User: The target is a Clostridium protein containing a type IV restriction endonuclease Mrr domain: MLKSFYVLMNSKNIEKSLIKFRKISIKKVSQIIIKECIKEKLNYEIIEKNNNEFIVEISSSRKKTLIVFHKALAVTIYDYYKFIRLIQDRKIDKGVYITTGVFQQDVYNMAETDRFINRIKLLNGKDFVVKQRWIKRKKHHHISYDKLSFKSLF

The starting design is a 70-residue minibinder: MRGESIEELIERLEREFGRASRRLGRLFRNVLRRLRRYADRRRSRDEDDFRWILRHALDQFRRYRRRYRR

Co-folded model of the target and the binder:
């Protein structure tokens, strides 16, 4: 209810933020995540970093988190299963897949039936933008790259 | 699994999905069809990745059918 009402009343500002979010570079995303890992004294291992993807494993003594940040219009079922394979092969406790775009419906359908369902979180571009604004409680500010945070997903 | 070709694995998936309820079978058959399209179109396709994905999807189907098909 509150998030749906927030989205309804702020749709223009959310769309502007999403347009800006889609333009973020992988270099910037990696810098933010790595700075947050260092500040939180967490270990990290970069699995992939290219123009469209940043994949990192973040670990403490008790928990391994996999974060995938993927610049794409749509995340495919093939992309989903490669993510699940990483979770299994690396014994990840929590997997987070973030895209600037959307997930194909087949991804949501298959995630619901997967035994890993309770260990994964899928965030499309709109979900992520709304989450940033809701957590920051900043009704009147556009998304700023310098204020983006991934720490709550660790 | 190592002795089973990708085509043999696909045929097994199609048989298993065909024996399920219409809704569950359609879901997994549609996913299998999309996976084949993506595998055919990607230049950096790793056959090992595709084999792993097919086996995971089969295990996912079997587990879900057994536990939640009511």

Where do they meet?

Advisor: The binder's second and third helices lie on a mostly helical site. There the target offers nonpolar surface at Ile77, Tyr78, Tyr81, Ile84, Met110 and Phe116, alongside charged Arg85, Asp106, Asp114 and Arg115. Every structure and outcome here is computed, with no lab measurement. Each mutant is compared with the baseline, the best design so far.

User: Binder Leu35 packs against target Ile77, Tyr78 and Tyr81. Is Leu35Met predicted to bind more strongly?

Advisor: No, it is predicted to bind more weakly. Methionine keeps Ile77 and Tyr78 but loses Tyr81, so branched leucine may fit this patch better.

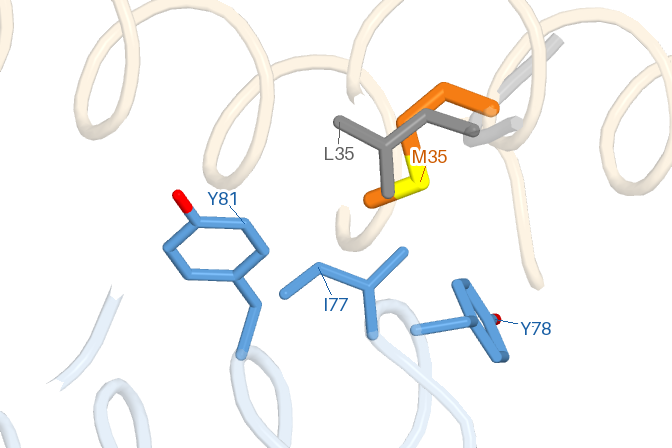
Leu35Met beside target Ile77, Tyr78 and Tyr81, with the old side chain gray, the new one orange and target residues blue. The close-ups each come from a single predicted structure, whose polar contacts are dashed; the discussion ignores those that don't recur across predictions.

User: Binder Leu27 rests on target Asn109 and Met110, Phe28 on Met110, and Tyr64 on Thr113. Does combining Leu27Phe, Phe28Pro and Tyr64Glu gain or lose affinity?

Advisor: It loses predicted affinity. Phe27 and Glu64 keep the old partners, but Pro28 has no stable hold on the target. Uncovering Met110 or distorting the helix could be responsible, though no substitution is isolated.

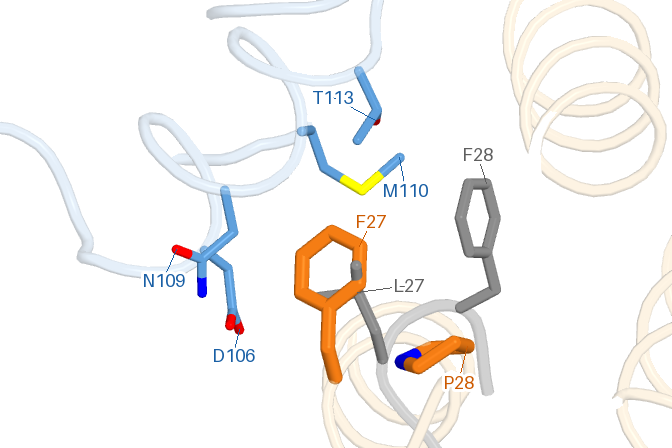
Leu27Phe and Phe28Pro near target Asp106, Asn109, Met110 and Thr113.

User: Binder Asp48 forms a salt bridge with target Arg85, Ile53 packs against Tyr78 and Tyr81, and Arg63 lies against the like-charged Arg115. Evaluate Asp48Ser with Ile53Phe and Arg63Asp: better, worse or equivalent?

Advisor: A worse binder, as modelled. Phe53 additionally reaches target Lys82, but Ser48 gives up the salt bridge and Asp63 forms none with Arg115. The lost charge pair or the bulkier ring might explain it.

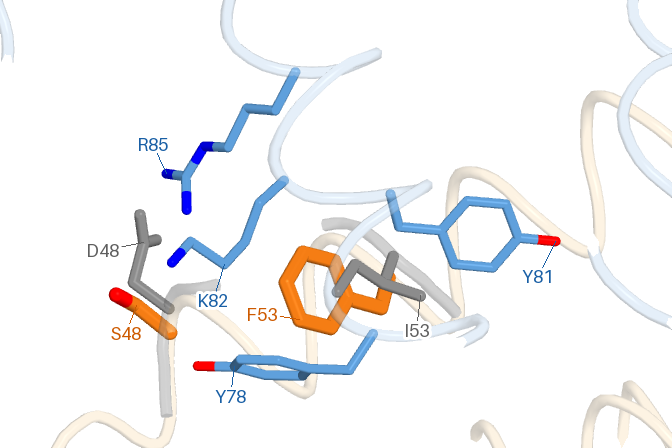
Ile53Phe and Asp48Ser with target Tyr78, Tyr81, Lys82 and Arg85.

User: Binder Arg34 touches target Ile77 and pairs with Asp106, next to Leu35 on its nonpolar patch. Is Arg34Ala with Leu35Val worth synthesizing for tighter binding?

Advisor: No, it is expected to bind worse. Neither new residue holds a steady contact, probably because both are too short to reach the target.

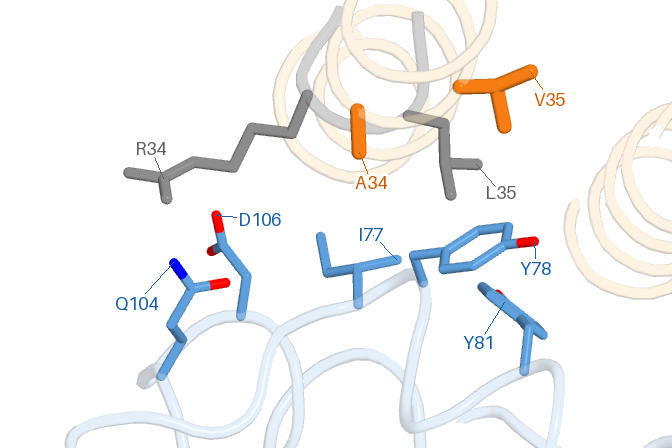
Arg34Ala and Leu35Val facing target Ile77, Tyr78, Tyr81 and Asp106.

User: Is Arg34Gln alone, at that same contact with target Ile77 and Asp106, predicted to bind more strongly?

Advisor: Yes, it is, and it becomes the baseline. Glutamine stays on Ile77 and hydrogen-bonds to Asp106. Binder Val31 gains contact with Ile77, and Gln60 with Met110. The salt bridge appears unnecessary, and the smaller side chain may let its neighbors settle closer.

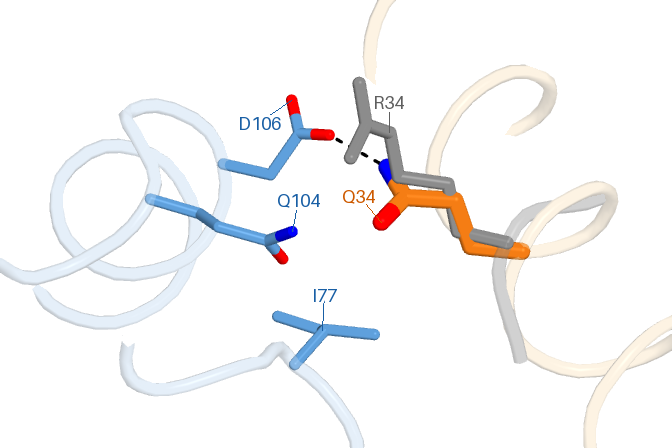
Arg34Gln beside target Ile77, Gln104 and Asp106.

User: Binder Trp52 packs against target Ile84, Arg85 and Gln88. Gln60 hydrogen-bonds to Tyr81, Thr113 and the Met110 backbone. Does Trp52Tyr with Gln60His gain or lose affinity?

Advisor: It loses a great deal of predicted affinity. Tyr52 hydrogen-bonds to Gln88 but leaves Ile84, and the salt bridge from binder Asp48 disappears. His60 keeps the old hydrogen bonds and adds others to the target backbone, so extra bonds guarantee nothing. Losing tryptophan's broad surface may matter, as may a rigid ring at 60.

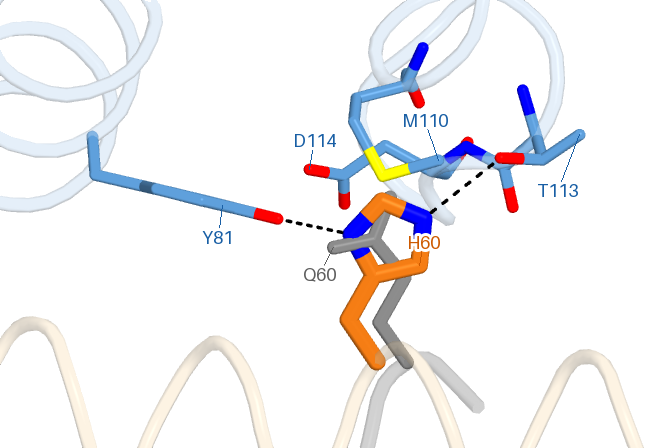
Gln60His among target Tyr81, Met110, Thr113 and Asp114.

User: Binder Asn30 hydrogen-bonds to target Asp106, and Ala57 only grazes Tyr81. How does Asn30Arg with Ala57Met rate?

Advisor: It is a better binder in the predictions, and both substitutions join the baseline. Arg30 forms a salt bridge with Asp106, and the longer Met57 packs against Tyr81. Either could supply the gain.

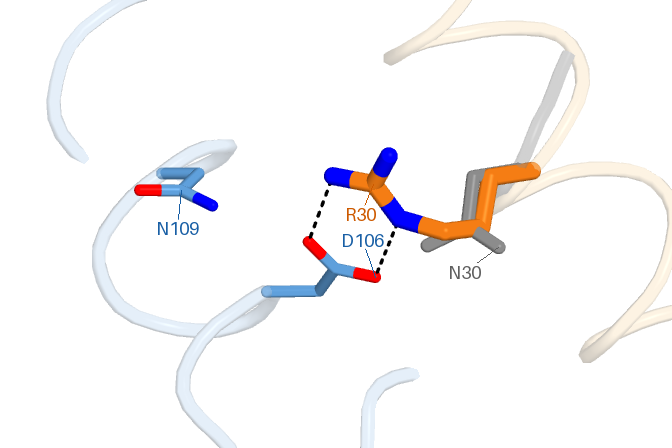
Asn30Arg near target Asp106 and Asn109.

User: Binder Arg30 now pairs with target Asp106, Leu35 covers Ile77, Tyr78 and Tyr81, and Gln60 bonds to Tyr81, Thr113 and the Met110 backbone. Is a mutant with Arg30Glu, Leu35Pro and Gln60Glu worth making?

Advisor: No, it is predicted to bind far worse, and it has no reliable docked arrangement from which to read contacts. Plausibly the glutamates repel target Asp106 and Asp114, or proline disrupts the middle of the second helix.

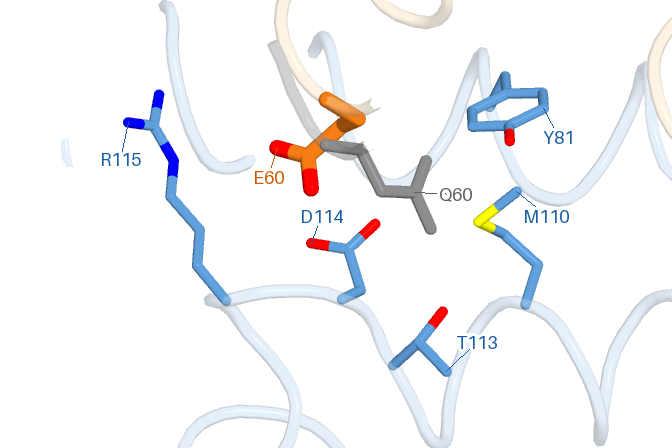
Gln60Glu with target Tyr81, Met110, Thr113 and Asp114.

User: Binder Phe28 packs against target Met110. Is Phe28Glu predicted to bind more strongly?

Advisor: No, far more weakly, by the prediction. Glutamate hardly reaches Met110, and binder Leu35 loses Tyr81. This lone substitution suggests that Met110 needs a nonpolar partner here, which fits the earlier mutant containing Pro28.

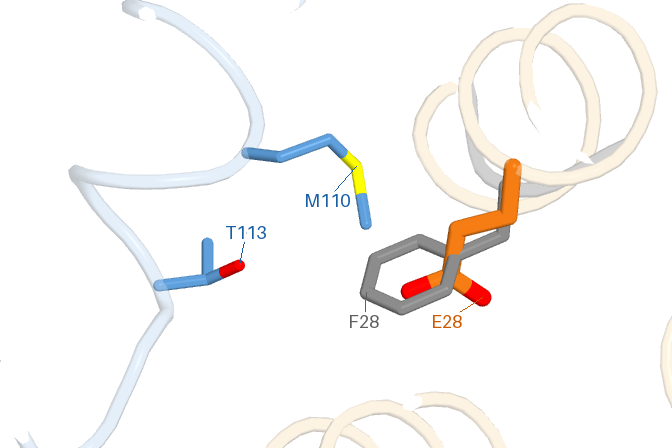
Phe28Glu beside target Met110 and Thr113.

User: Besides Arg30 on target Asp106, binder Asp46 hydrogen-bonds to Tyr78, and His56 packs against Tyr81, Ile84 and Phe116 while bonding to Asp114. What happens to affinity with Arg30Pro, Asp46Glu and His56Tyr?

Advisor: Predicted affinity rises, and all three enter the baseline. Pro30 and Glu46 largely let go of their partners, while Tyr56 keeps histidine's contacts and also packs against Asp114. Binder Asp49 and Phe50 engage Tyr78, as Leu35 leaves both target tyrosines. The larger ring at 56 may fill its site better, but its share is not isolated.

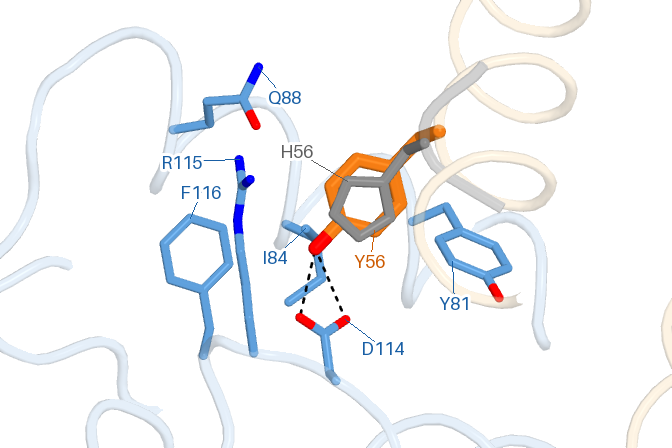
His56Tyr among target Tyr81, Ile84, Asp114 and Phe116.

User: Binder Gln34 touches target Ile77 and now hydrogen-bonds to Gln104 and Asp106. Is Gln34Met better, worse or equivalent?

Advisor: Equivalent, as computed, so glutamine stays. Methionine only brushes Ile77 and Asp106, which suggests those hydrogen bonds add little net benefit. Glutamine's earlier gain may have come more from removing arginine.

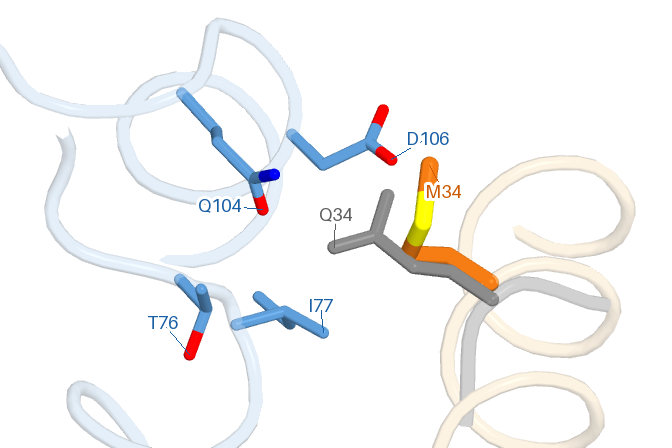
Gln34Met near target Ile77, Gln104 and Asp106.

User: Binder Tyr38 lies across target Thr76, Ile77 and Tyr78 and bonds to Gln104. Gln60 still bonds to Tyr81, Thr113 and the Met110 backbone. Would Tyr38Ile with Gln60Tyr be worth synthesizing?

Advisor: No, its predicted binding is far worse. Ile38 retains just a glancing contact with Tyr78. Tyr60 packs against Thr113 and bonds to its backbone, but loses glutamine's network. Isoleucine is probably too short and tyrosine too bulky, though either could dominate.

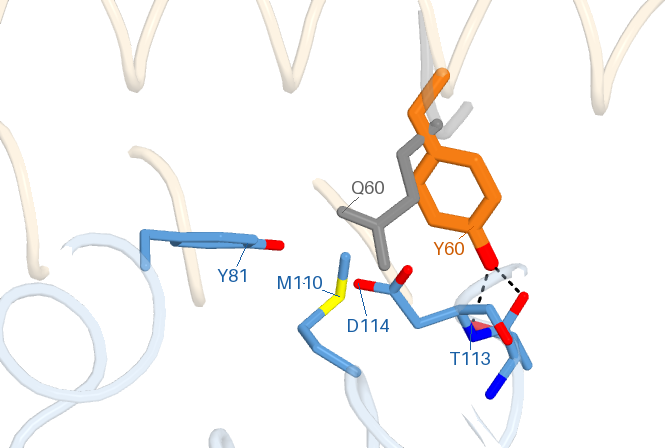
Gln60Tyr with target Tyr81, Met110, Thr113 and Asp114.

User: Binder Pro30 scarcely meets target Asp106, and Tyr64 rests on Thr113. Is Pro30Arg with Tyr64Ala predicted to bind more strongly?

Advisor: No, it is predicted to be weaker. Arg30 restores the salt bridge, but Ala64 nearly loses Thr113, and binder Asp49 leaves Tyr78 as Leu35 returns to it. The salt bridge may not repay those losses.

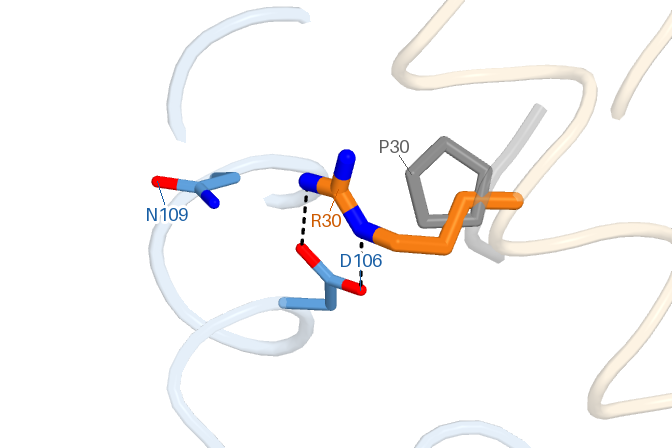
Pro30Arg near target Asp106 and Asn109.

User: Binder Leu27 packs against target Asn109 and Met110, and Asp48 pairs with Arg85. Does Leu27Tyr with Asp48Phe gain or lose affinity?

Advisor: The modelled loss is large. Tyr27 trades Met110 for Thr113, and Phe48 lies against Arg85 without complementing its charge. Both changes could hurt, and their effects cannot be separated.

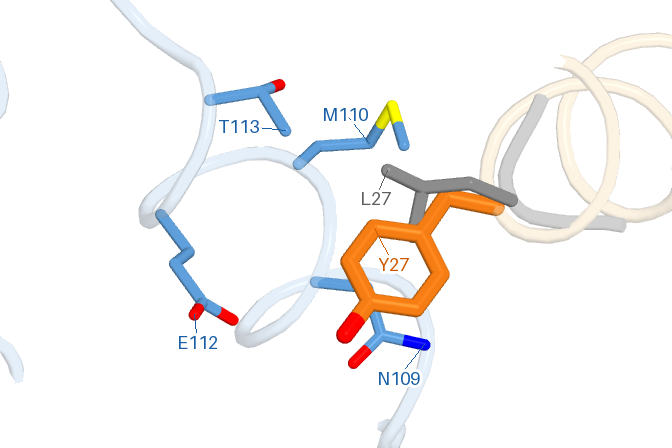
Leu27Tyr beside target Asn109, Met110 and Thr113.

User: Binder Val31 touches target Ile77, Asp106 and Met110, and Phe50 touches Tyr78. How do you evaluate Val31Ala with Phe50Ile?

Advisor: It is predicted to be equivalent, and the baseline stands. Ala31 still reaches Ile77 and Met110, while Ile50 only skims Tyr78, so both positions seem to tolerate smaller nonpolar residues. Binder Asp48 also loses its salt bridge, suggesting that this pair is not essential.

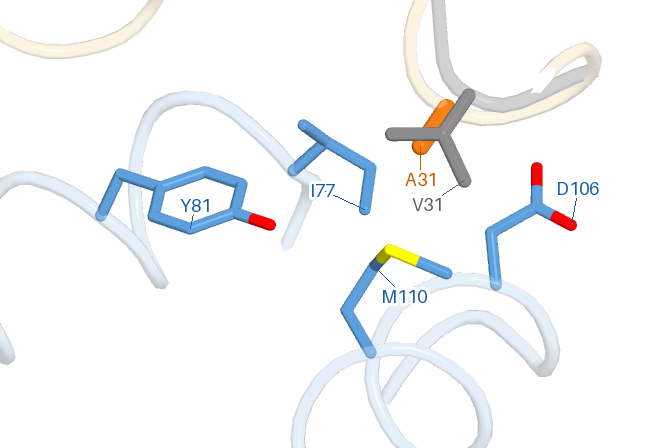
Val31Ala among target Ile77, Tyr81, Asp106 and Met110.

User: Binder Arg63 sits near target Arg115, positive beside positive. Is Arg63Leu worth making?

Advisor: Probably not; predicted binding is unchanged, so arginine stays. Leucine removes the like charge but makes little contact. The repulsion may be mild because water screens it.

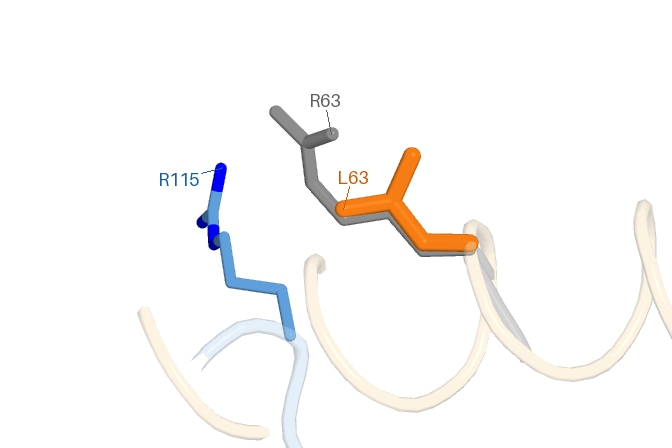
Arg63Leu beside target Arg115.

User: Binder Phe50 rests on target Tyr78, and Tyr56 packs against Tyr81, Ile84, Asp114 and Phe116. Is Phe50Gln with Tyr56His predicted to bind more strongly?

Advisor: No, the prediction is weaker binding. Gln50 and binder Asp49 both largely leave Tyr78. His56 keeps the hydrogen bond to Asp114 but no longer packs against it. Since Ile50 also loosens from Tyr78 in a mutant with no loss, this hints that Tyr56 matters, though a polar residue at 50 could contribute.

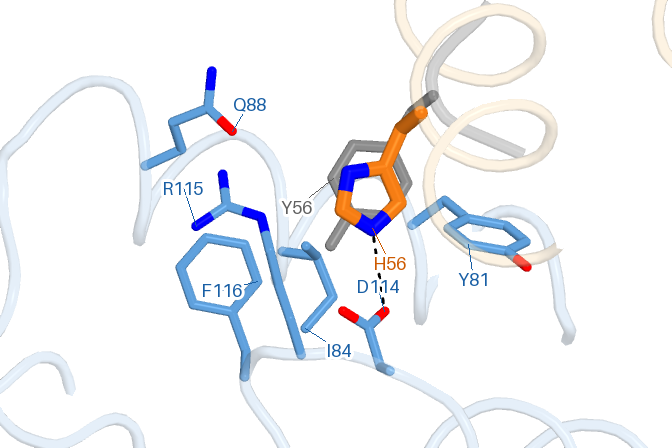
Tyr56His among target Tyr81, Ile84, Asp114 and Phe116.

User: Which design comes out best?

Advisor: The baseline carrying Asn30Pro, Arg34Gln, Asp46Glu, His56Tyr and Ala57Met: MRGESIEELIERLEREFGRASRRLGRLFRPVLRQLRRYADRRRSREEDDFRWILRYMLDQFRRYRRRYRR

It is predicted to bind far better than the starting design, with a confidently modelled interface.

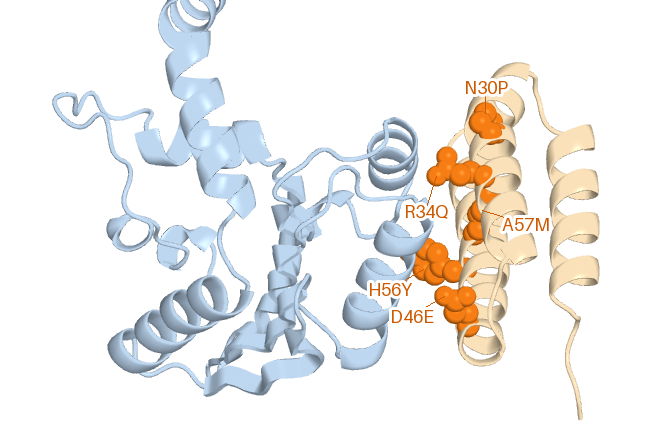
The final complex, with the target pale blue, the binder pale orange and side chains that differ from the start as orange spheres.

User: What does this target want from a binder?

Advisor: The predictions favor nonpolar cover on target Met110 from binder Phe28 and Leu27, and Leu35 against Ile77. At binder position 34 they prefer neutral glutamine or methionine to arginine. Of these, positions 28, 34 and 35 have support from single substitutions.

Combined mutants suggest keeping large aromatics at binder Tyr38 over target Thr76, Ile77 and Tyr78, at Trp52 on Ile84 and Arg85, at Tyr56 between Tyr81 and Phe116, and at Tyr64 on Thr113. They also favor nonpolar Ile53 and Met57 toward Tyr81, acidic Asp48 and Asp49 toward Arg85, and Gln60 bonding to Tyr81, Thr113 and the Met110 backbone. Every mutant replacing Gln60 is predicted to be far worse, although each has other substitutions.

Binder positions 31, 50 and 63 appear more forgiving. The predictions argue against charge at 28, proline at 28 or 35, shrinking the large aromatics, and giving up packing to gain a salt bridge or hydrogen bond.